# Substitutions in a minibinder against a Hahella LuxR-type protein

Target, an HTH luxR-type domain-containing protein from Hahella: MVTKGNDLPTVYRSAPAEDDLLPSLARLSGVPISIREAQTIGLWLCGLSAKESSQVLGLSPRTVETYRENIKNKFSITNKIKFFDLLIRNKLHIPLVLMGGSYITEYQSNHQDQPLQATG

Starting binder, 68 residues: MDFEKVKKEAVEYVKKNNPEYADLAEKALDTMIEYYEKGGPKSSEEFLKAMILVMNFFANAGKGLVSD

Folding the sequences together gives this model.
Amino acid sequence: MVTKGNDLPTVYRSAPAEDDLLPSLARLSGVPISIREAQTIGLWLCGLSAKESSQVLGLSPRTVETYRENIKNKFSITNKIKFFDLLIRNKLHIPLVLMGGSYITEYQSNHQDQPLQATG
Amino acid sequence: MDFEKVKKEAVEYVKKNNPEYADLAEKALDTMIEYYEKGGPKSSEEFLKAMILVMNFFANAGKGLVSD
């Protein structure tokens, strides 16, 4: 853990900063959560399948499936509504979706598809 | 950008496609708008994209980590 001091302030009290994401996830799961596992959760919250996530992250689909299996075990996921509610109550969905969205934006700029755009 | 209008439309879309998740989608989007209003993301375009991604997640919930 080496990232410190250069992020936006955590004046929102309940919302973790980006450098607190992995520790916050670990507190919820009770075990360490890797950056790749957090990226996988973020892309899941962004609505991507394992295949789509693998394309965005530059990984194999099998590697993403392994991360998803590890996440399922680490959070003891038996009820997806309770899992998502837990993330939302801790405002972890915000840094997770923003991180996932940045990866999707980078991927889209290289492929010029519009899978998720609804322009206002 | 009128993020409250975007939220209302997104929640309606979730209600039509996956009503079980509509309340949770609304909670998620409400907290995102609060975060934005407190100076969170630097770009309204990036933030709009994030809200749309959340909408799509809840509209299609049941893919990925858990089975239905």

The site is largely helical and hydrophobic. The binder's helix 2 lies along target Asp85, Ile88, His93, Ile94 and Leu98, while helix 3 meets target Leu45 to Gly47, Phe84, Val97 and Ile104. All structures and effects here come from prediction, not measurement. Each round modifies the template, the best design so far.

## Round 1: L24I

L24I is disfavored by the calculation. Binder Leu24, in helix 2, rests against target Asp85 and Ile88, and with isoleucine the binder cannot be placed reliably. Branching nearer the backbone may fit this spot poorly.

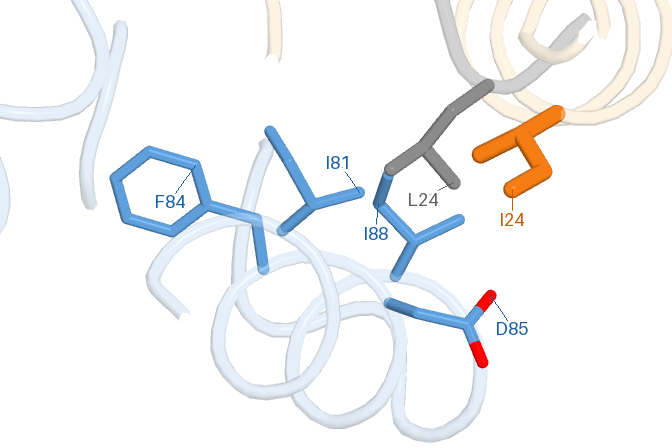
L24I near target Ile81, Phe84, Asp85 and Ile88, with the old side chain gray, the new one orange and target residues blue. The close-ups each come from a single predicted structure, whose polar contacts are dashed; only those that persist from model to model count as bonds in the text.

## Round 2: K38E/L53P

K38E/L53P underperforms in silico, and its docking is uncertain. Binder Lys38 has no stable target contact, whereas Leu53 lies against target Cys46 and Ile104. Proline probably disturbs helix 3, though the pair is not separated.

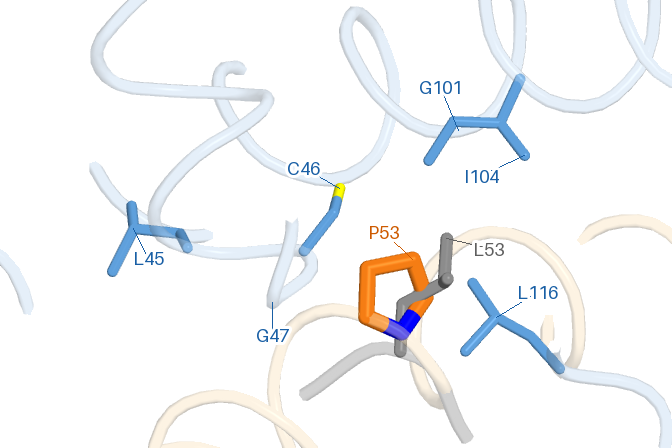
L53P, overlaid on the template's pose, near target Cys46 and Ile104.

## Round 3: L53D/F57Y

With L53D/F57Y, the modelled interaction gets much weaker. Binder Phe57, a turn beyond Leu53, contacts target Leu45, Gly47 and Phe84, and the variant has no dependable placement. Burying aspartate's charge is a plausible cost, but the tyrosine may contribute.

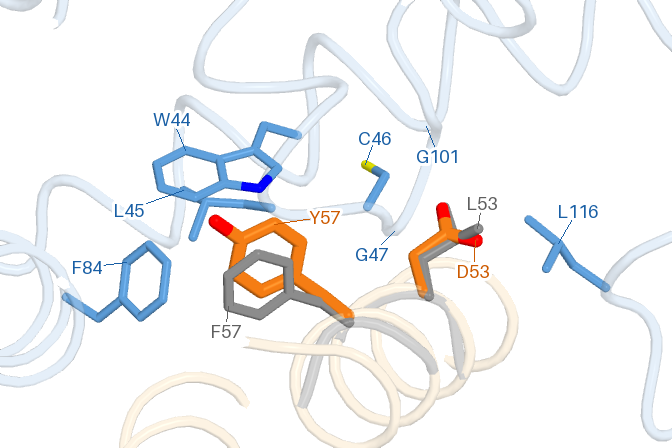
L53D/F57Y, overlaid on the template's pose, near target Leu45, Cys46, Gly47 and Phe84.

## Round 4: K27Y/F47M

K27Y/F47M is favored by the calculation and becomes the template. Binder Lys27 in helix 2 only grazes target Asp85 and Ile88, while tyrosine settles against Ile88, plausibly covering more nonpolar surface. Neither residue at binder position 47 holds a target contact. The binder also shifts, so credit remains unassigned.

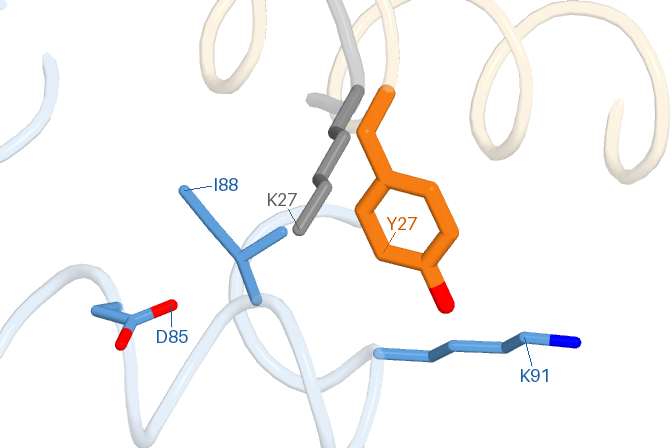
K27Y beside target Asp85, Ile88 and Lys91.

## Round 5: F57I

F57I is strongly disfavored by the calculation. In the current template, binder Phe57 touches target Leu45, Ile81 and Phe84, and isoleucine leaves the complex ill-defined. Hydrophobicity alone seems insufficient here, and reach or shape may matter.

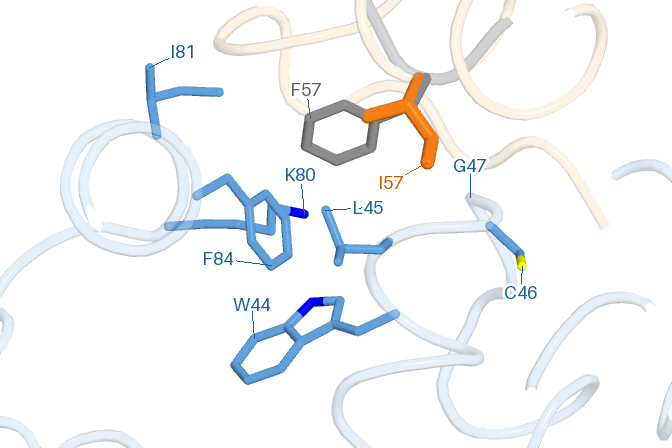
F57I, overlaid on the template's pose, near target Leu45, Ile81 and Phe84.

## Round 6: A28L/Y35F

A28L/Y35F underperforms badly in silico, with no trustworthy binding mode. Binder Ala28 sits against target Ile88 and hydrogen-bonds through its backbone to His93, so leucine may crowd a close approach. Binder Tyr35, which meets target Tyr12, Arg13 and Ile94, loses its hydroxyl. Either change could be responsible.

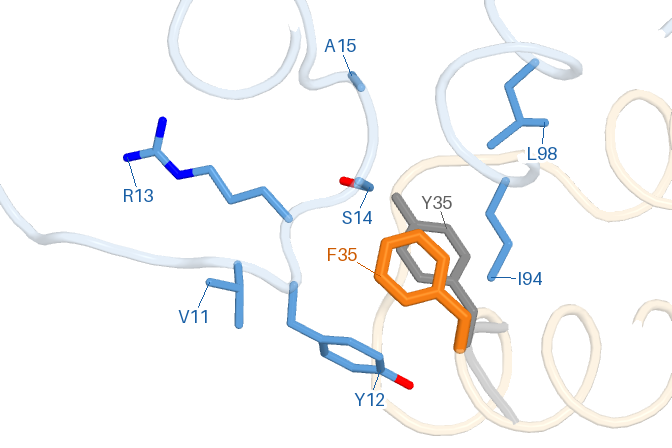
Y35F, overlaid on the template's pose, near target Tyr12, Arg13 and Ile94.

## Round 7: L53Q/D68E

The modelled interaction gets weaker with L53Q/D68E. Binder Leu53 spans target Cys46, Val97 and Ile104, but glutamine keeps only Cys46, suggesting a patch that prefers a nonpolar partner. The binder's C-terminal residue also loses its backbone hydrogen bond to target Lys72.

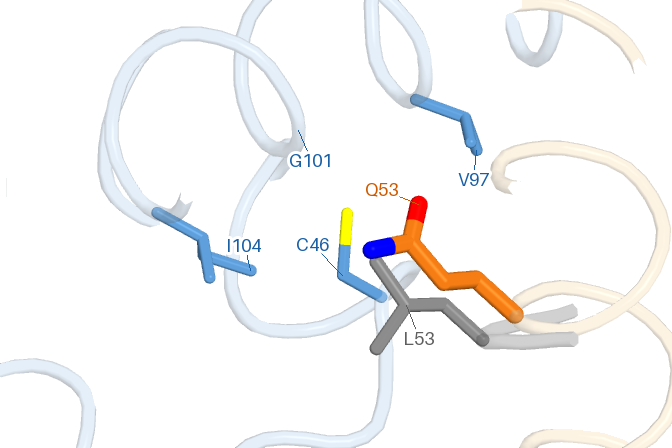
L53Q beside target Cys46, Val97 and Ile104.

## Round 8: E34K

The calculation heavily disfavors E34K. Binder Glu34 in helix 2 brushes target Lys91, whereas lysine makes no lasting contact, and binder Leu53 loses target Val97. Charge reversal beside Lys91 may introduce repulsion, although so faint a contact hardly explains the size of the effect.

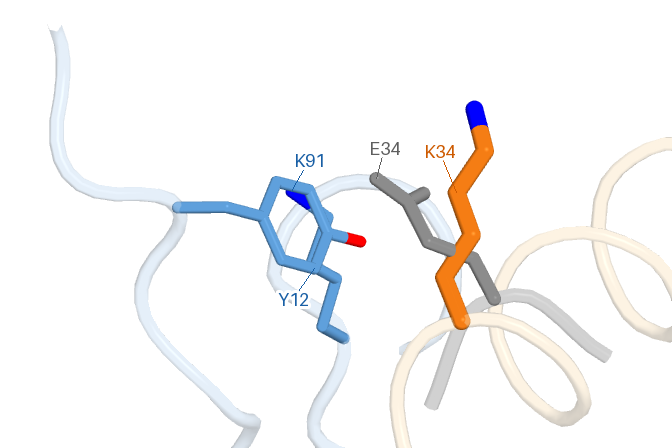
E34K near target Tyr12 and Lys91.

## Round 9: A28S/T31S

A28S/T31S makes the modelled interaction far weaker. Binder Ser28 hydrogen-bonds to target His93 but gives up alanine's contact with Ile88. Binder Ser31 touches target Lys91 instead of bonding to His93 as threonine does, and binder Met32 loses His93 too. Small changes apparently unsettle the fit around this histidine.

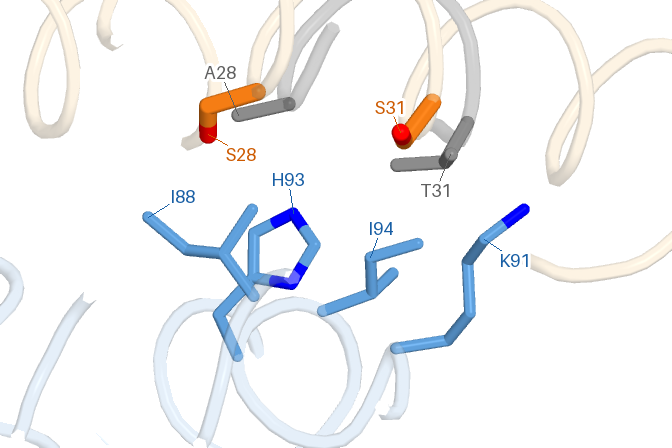
A28S/T31S near target Ile88, Lys91, His93 and Ile94.

## Round 10: E46R/F57Q

E46R/F57Q outperforms the template in silico and replaces it. In helix 3, binder Glu46 scarcely reaches target Leu98, while arginine lies along it and hydrogen-bonds to its backbone and to Ser102. Binder Gln57 keeps phenylalanine's contact with target Phe84 and adds hydrogen bonds to the Trp44 and Leu45 backbone.

Both long side chains appear to satisfy exposed polar groups beside nonpolar surface. Binder Tyr35 also gains target Ala15, and binder Met47 gains target Leu98.

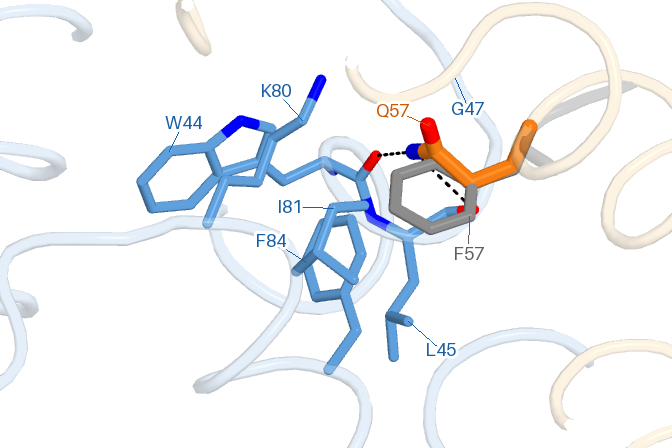
F57Q beside target Trp44, Leu45 and Phe84.

## Round 11: R46K/K49A

R46K/K49A falls far behind the template in silico. Binder Lys46 keeps the charge but only skims target Leu98, losing arginine's hydrogen bonds. Ala49 removes binder Lys49's bond to target Thr105, and binder Tyr35 leaves target Ala15. Charge at 46 alone seems unable to sustain this network, though the losses cannot be ranked.

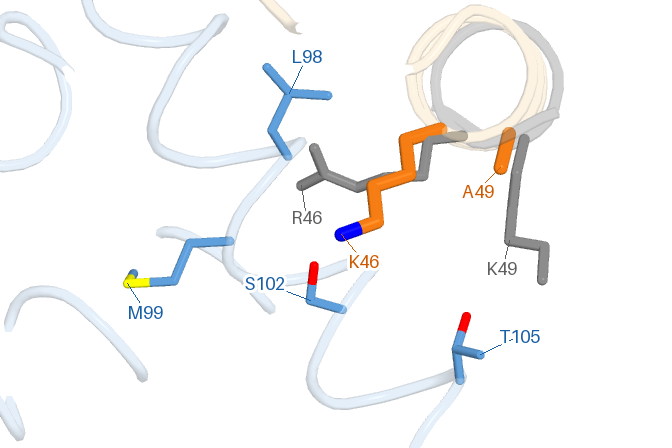
R46K/K49A near target Leu98, Met99, Ser102 and Thr105.

## Round 12: G39N/Q57F

G39N/Q57F is disfavored by the calculation. Restored binder Phe57 contacts target Leu45, Gly47 and Phe84 but cannot make glutamine's hydrogen bonds to the backbone. Binder loop position 39 stays off the target. This supports a role for Gln57, although replacing glycine could carry its own cost.

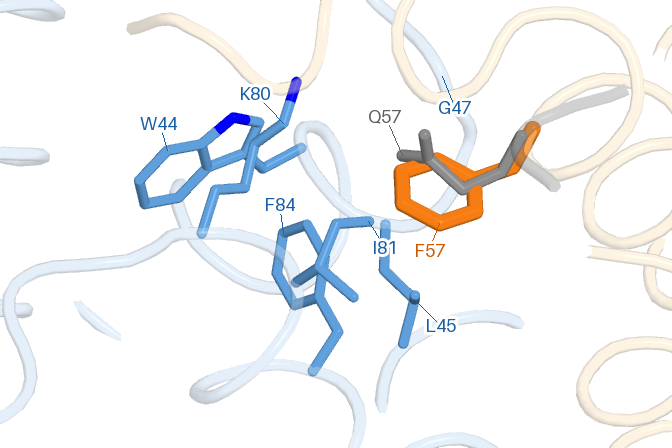
Q57F beside target Trp44, Leu45, Gly47 and Phe84.

## Round 13: L53V/F58H

For L53V/F58H, the modelled interaction is much weaker and the placement unreliable. Valine may be too short to span target Cys46, Val97 and Ile104 as binder Leu53 does. Histidine is also more polar than binder Phe58, which rests on target Ile88.

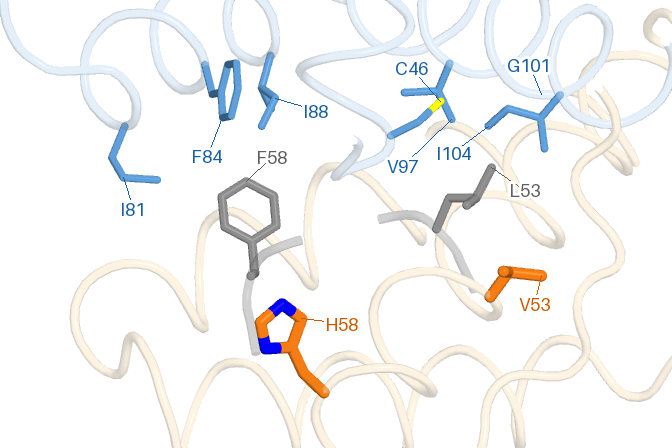
L53V/F58H, overlaid on the template's pose, near target Cys46, Ile88, Val97 and Ile104.

## Round 14: L48Y

L48Y underperforms in silico. Neither leucine nor tyrosine at this helix 3 position engages the target, so the contacts offer no explanation.

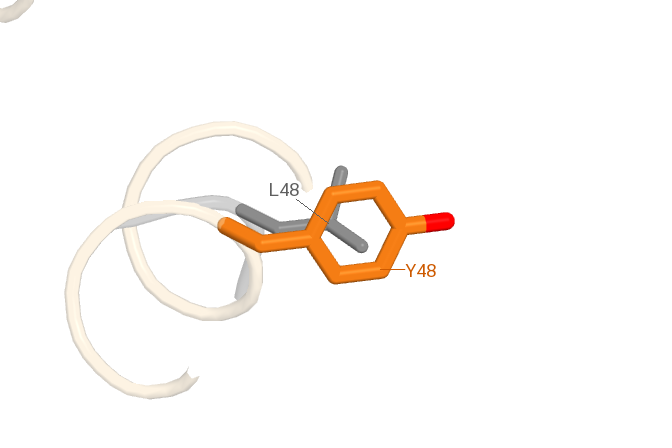
L48Y, with no target residue close enough to draw.

## Round 15: K38W/S67W

K38W/S67W is sharply disfavored by the calculation. Binder Lys38 only grazes target Tyr12, and Ser67 grazes Thr78 and Lys80. Binder Trp38 instead reaches target Leu8, and Trp67 meets target Trp44, Lys72 and Ile77.

The binder moves, however, and its Tyr35, Met47 and Gln57 lose target Ala15, Leu98 and the Leu45 hydrogen bond, respectively. New peripheral contacts seem to come at the expense of established ones.

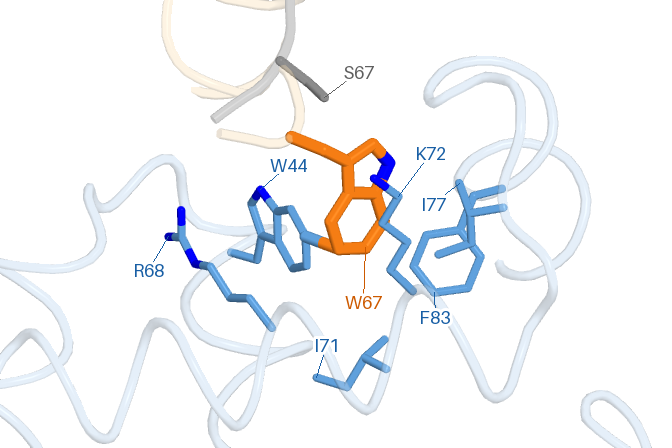
S67W near target Trp44, Lys72 and Ile77, with the old binder overlaid on the new pose.

## Round 16: A61I

With A61I, the modelled interaction gets stronger, and the substitution is carried forward. Binder Ala61, in the loop after helix 3, touches only target Ile81. Isoleucine extends to Lys80 and Phe84 as well, probably filling nonpolar space that alanine leaves open.

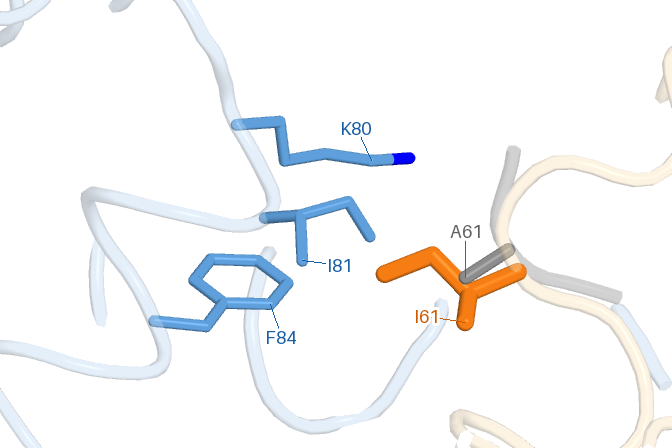
A61I beside target Lys80, Ile81 and Phe84.

## Round 17: D68S

D68S leaves the modelled interaction essentially unchanged, and the template stays. By now the binder's last residue has no persistent target contact as aspartate or serine, so its charge appears dispensable.

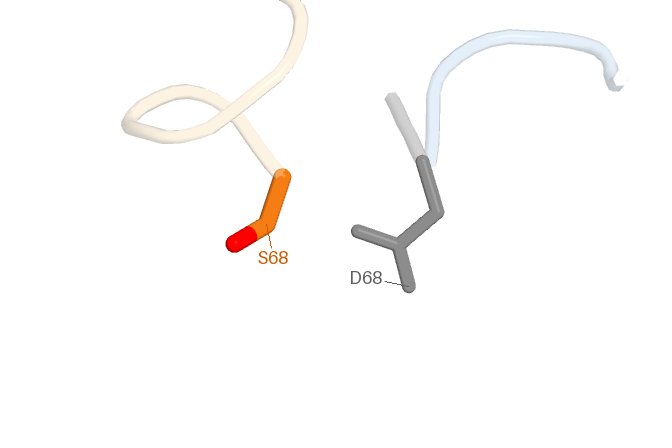
D68S, with the old binder overlaid on the new pose and no target residue close enough to draw.

## Round 18: Y27L/S67N

Y27L/S67N performs on a par with the template in silico and is not adopted. Binder Leu27 contacts target Ile88 as tyrosine does, suggesting that an aromatic ring is unnecessary. Binder position 67 remains clear of the target.

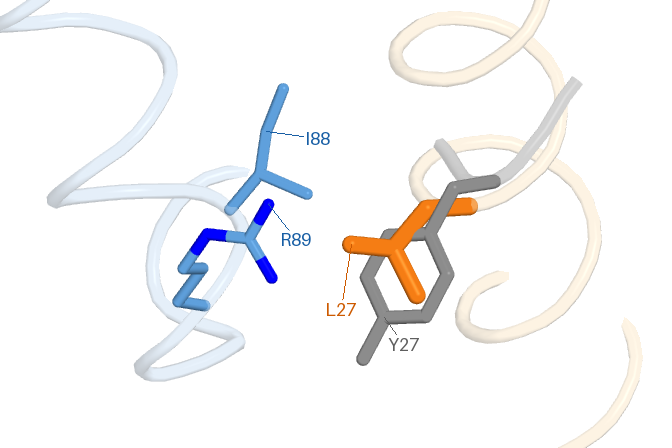
Y27L beside target Ile88 and Arg89.

## Round 19: K38V/N60Q

K38V/N60Q gives a far weaker modelled interaction. Binder position 38 has no stable contact either way. Binder Asn60, ending helix 3, touches target Gly120, whereas glutamine merely skims Gly47. The binder shifts and its Gln57 loses the bond to target Leu45, a plausible cost that either substitution could cause.

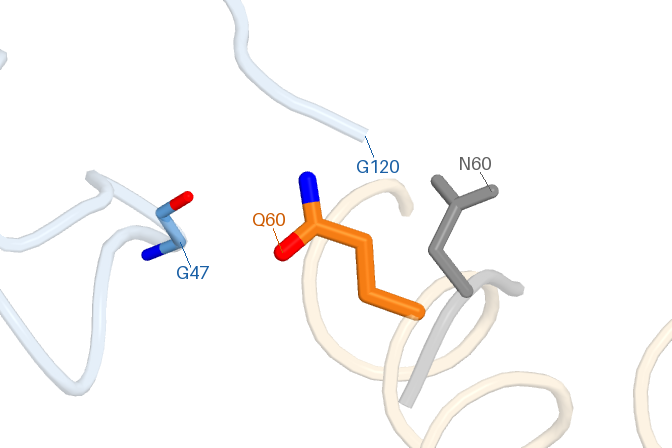
N60Q near target Gly47 and Gly120.

## What the predictions favor at this site

The best design carries K27Y/E46R/F47M/F57Q/A61I. It far outperforms the starting binder in silico, with a confidently predicted interface.

Final binder: MDFEKVKKEAVEYVKKNNPEYADLAEYALDTMIEYYEKGGPKSSERMLKAMILVMNQFANIGKGLVSD

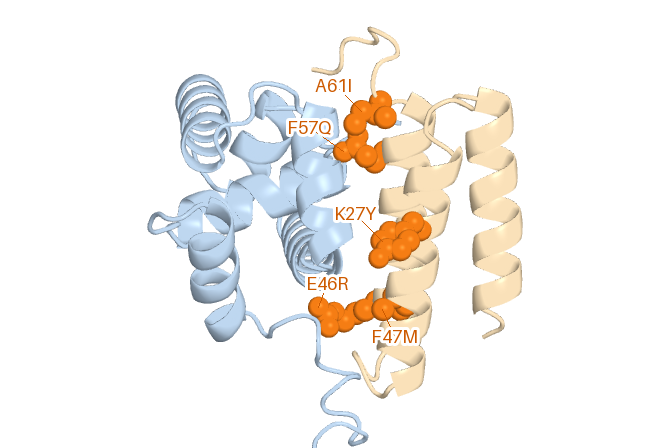
The final complex, with the target pale blue, the binder pale orange and side chains that differ from the start as orange spheres.

The predictions favor well-fitted nonpolar side chains over the target's hydrophobic surface. Binder Leu24, Phe58 and tyrosine or leucine at 27 surround target Ile88. Binder Leu53 spans target Cys46, Val97 and Ile104, and every variant replacing it fares worse, though always alongside another substitution. Binder Ile61, the only gain isolated by a single substitution, covers target Lys80, Ile81 and Phe84.

Polar groups are favored where they find specific partners: binder Arg46 at the target's Leu98 backbone and Ser102, Gln57 at the Trp44 and Leu45 backbone, and Thr31 with the small Ala28 at His93. The results also support keeping binder Glu34, Lys49 and Asn60, though less clearly explained or isolated.

The calculations argue against isoleucine at binder positions 24 and 57, lysine at 34, tyrosine at 48, shorter or polar residues at 53, and bulky peripheral additions that displace the binder from its central contacts.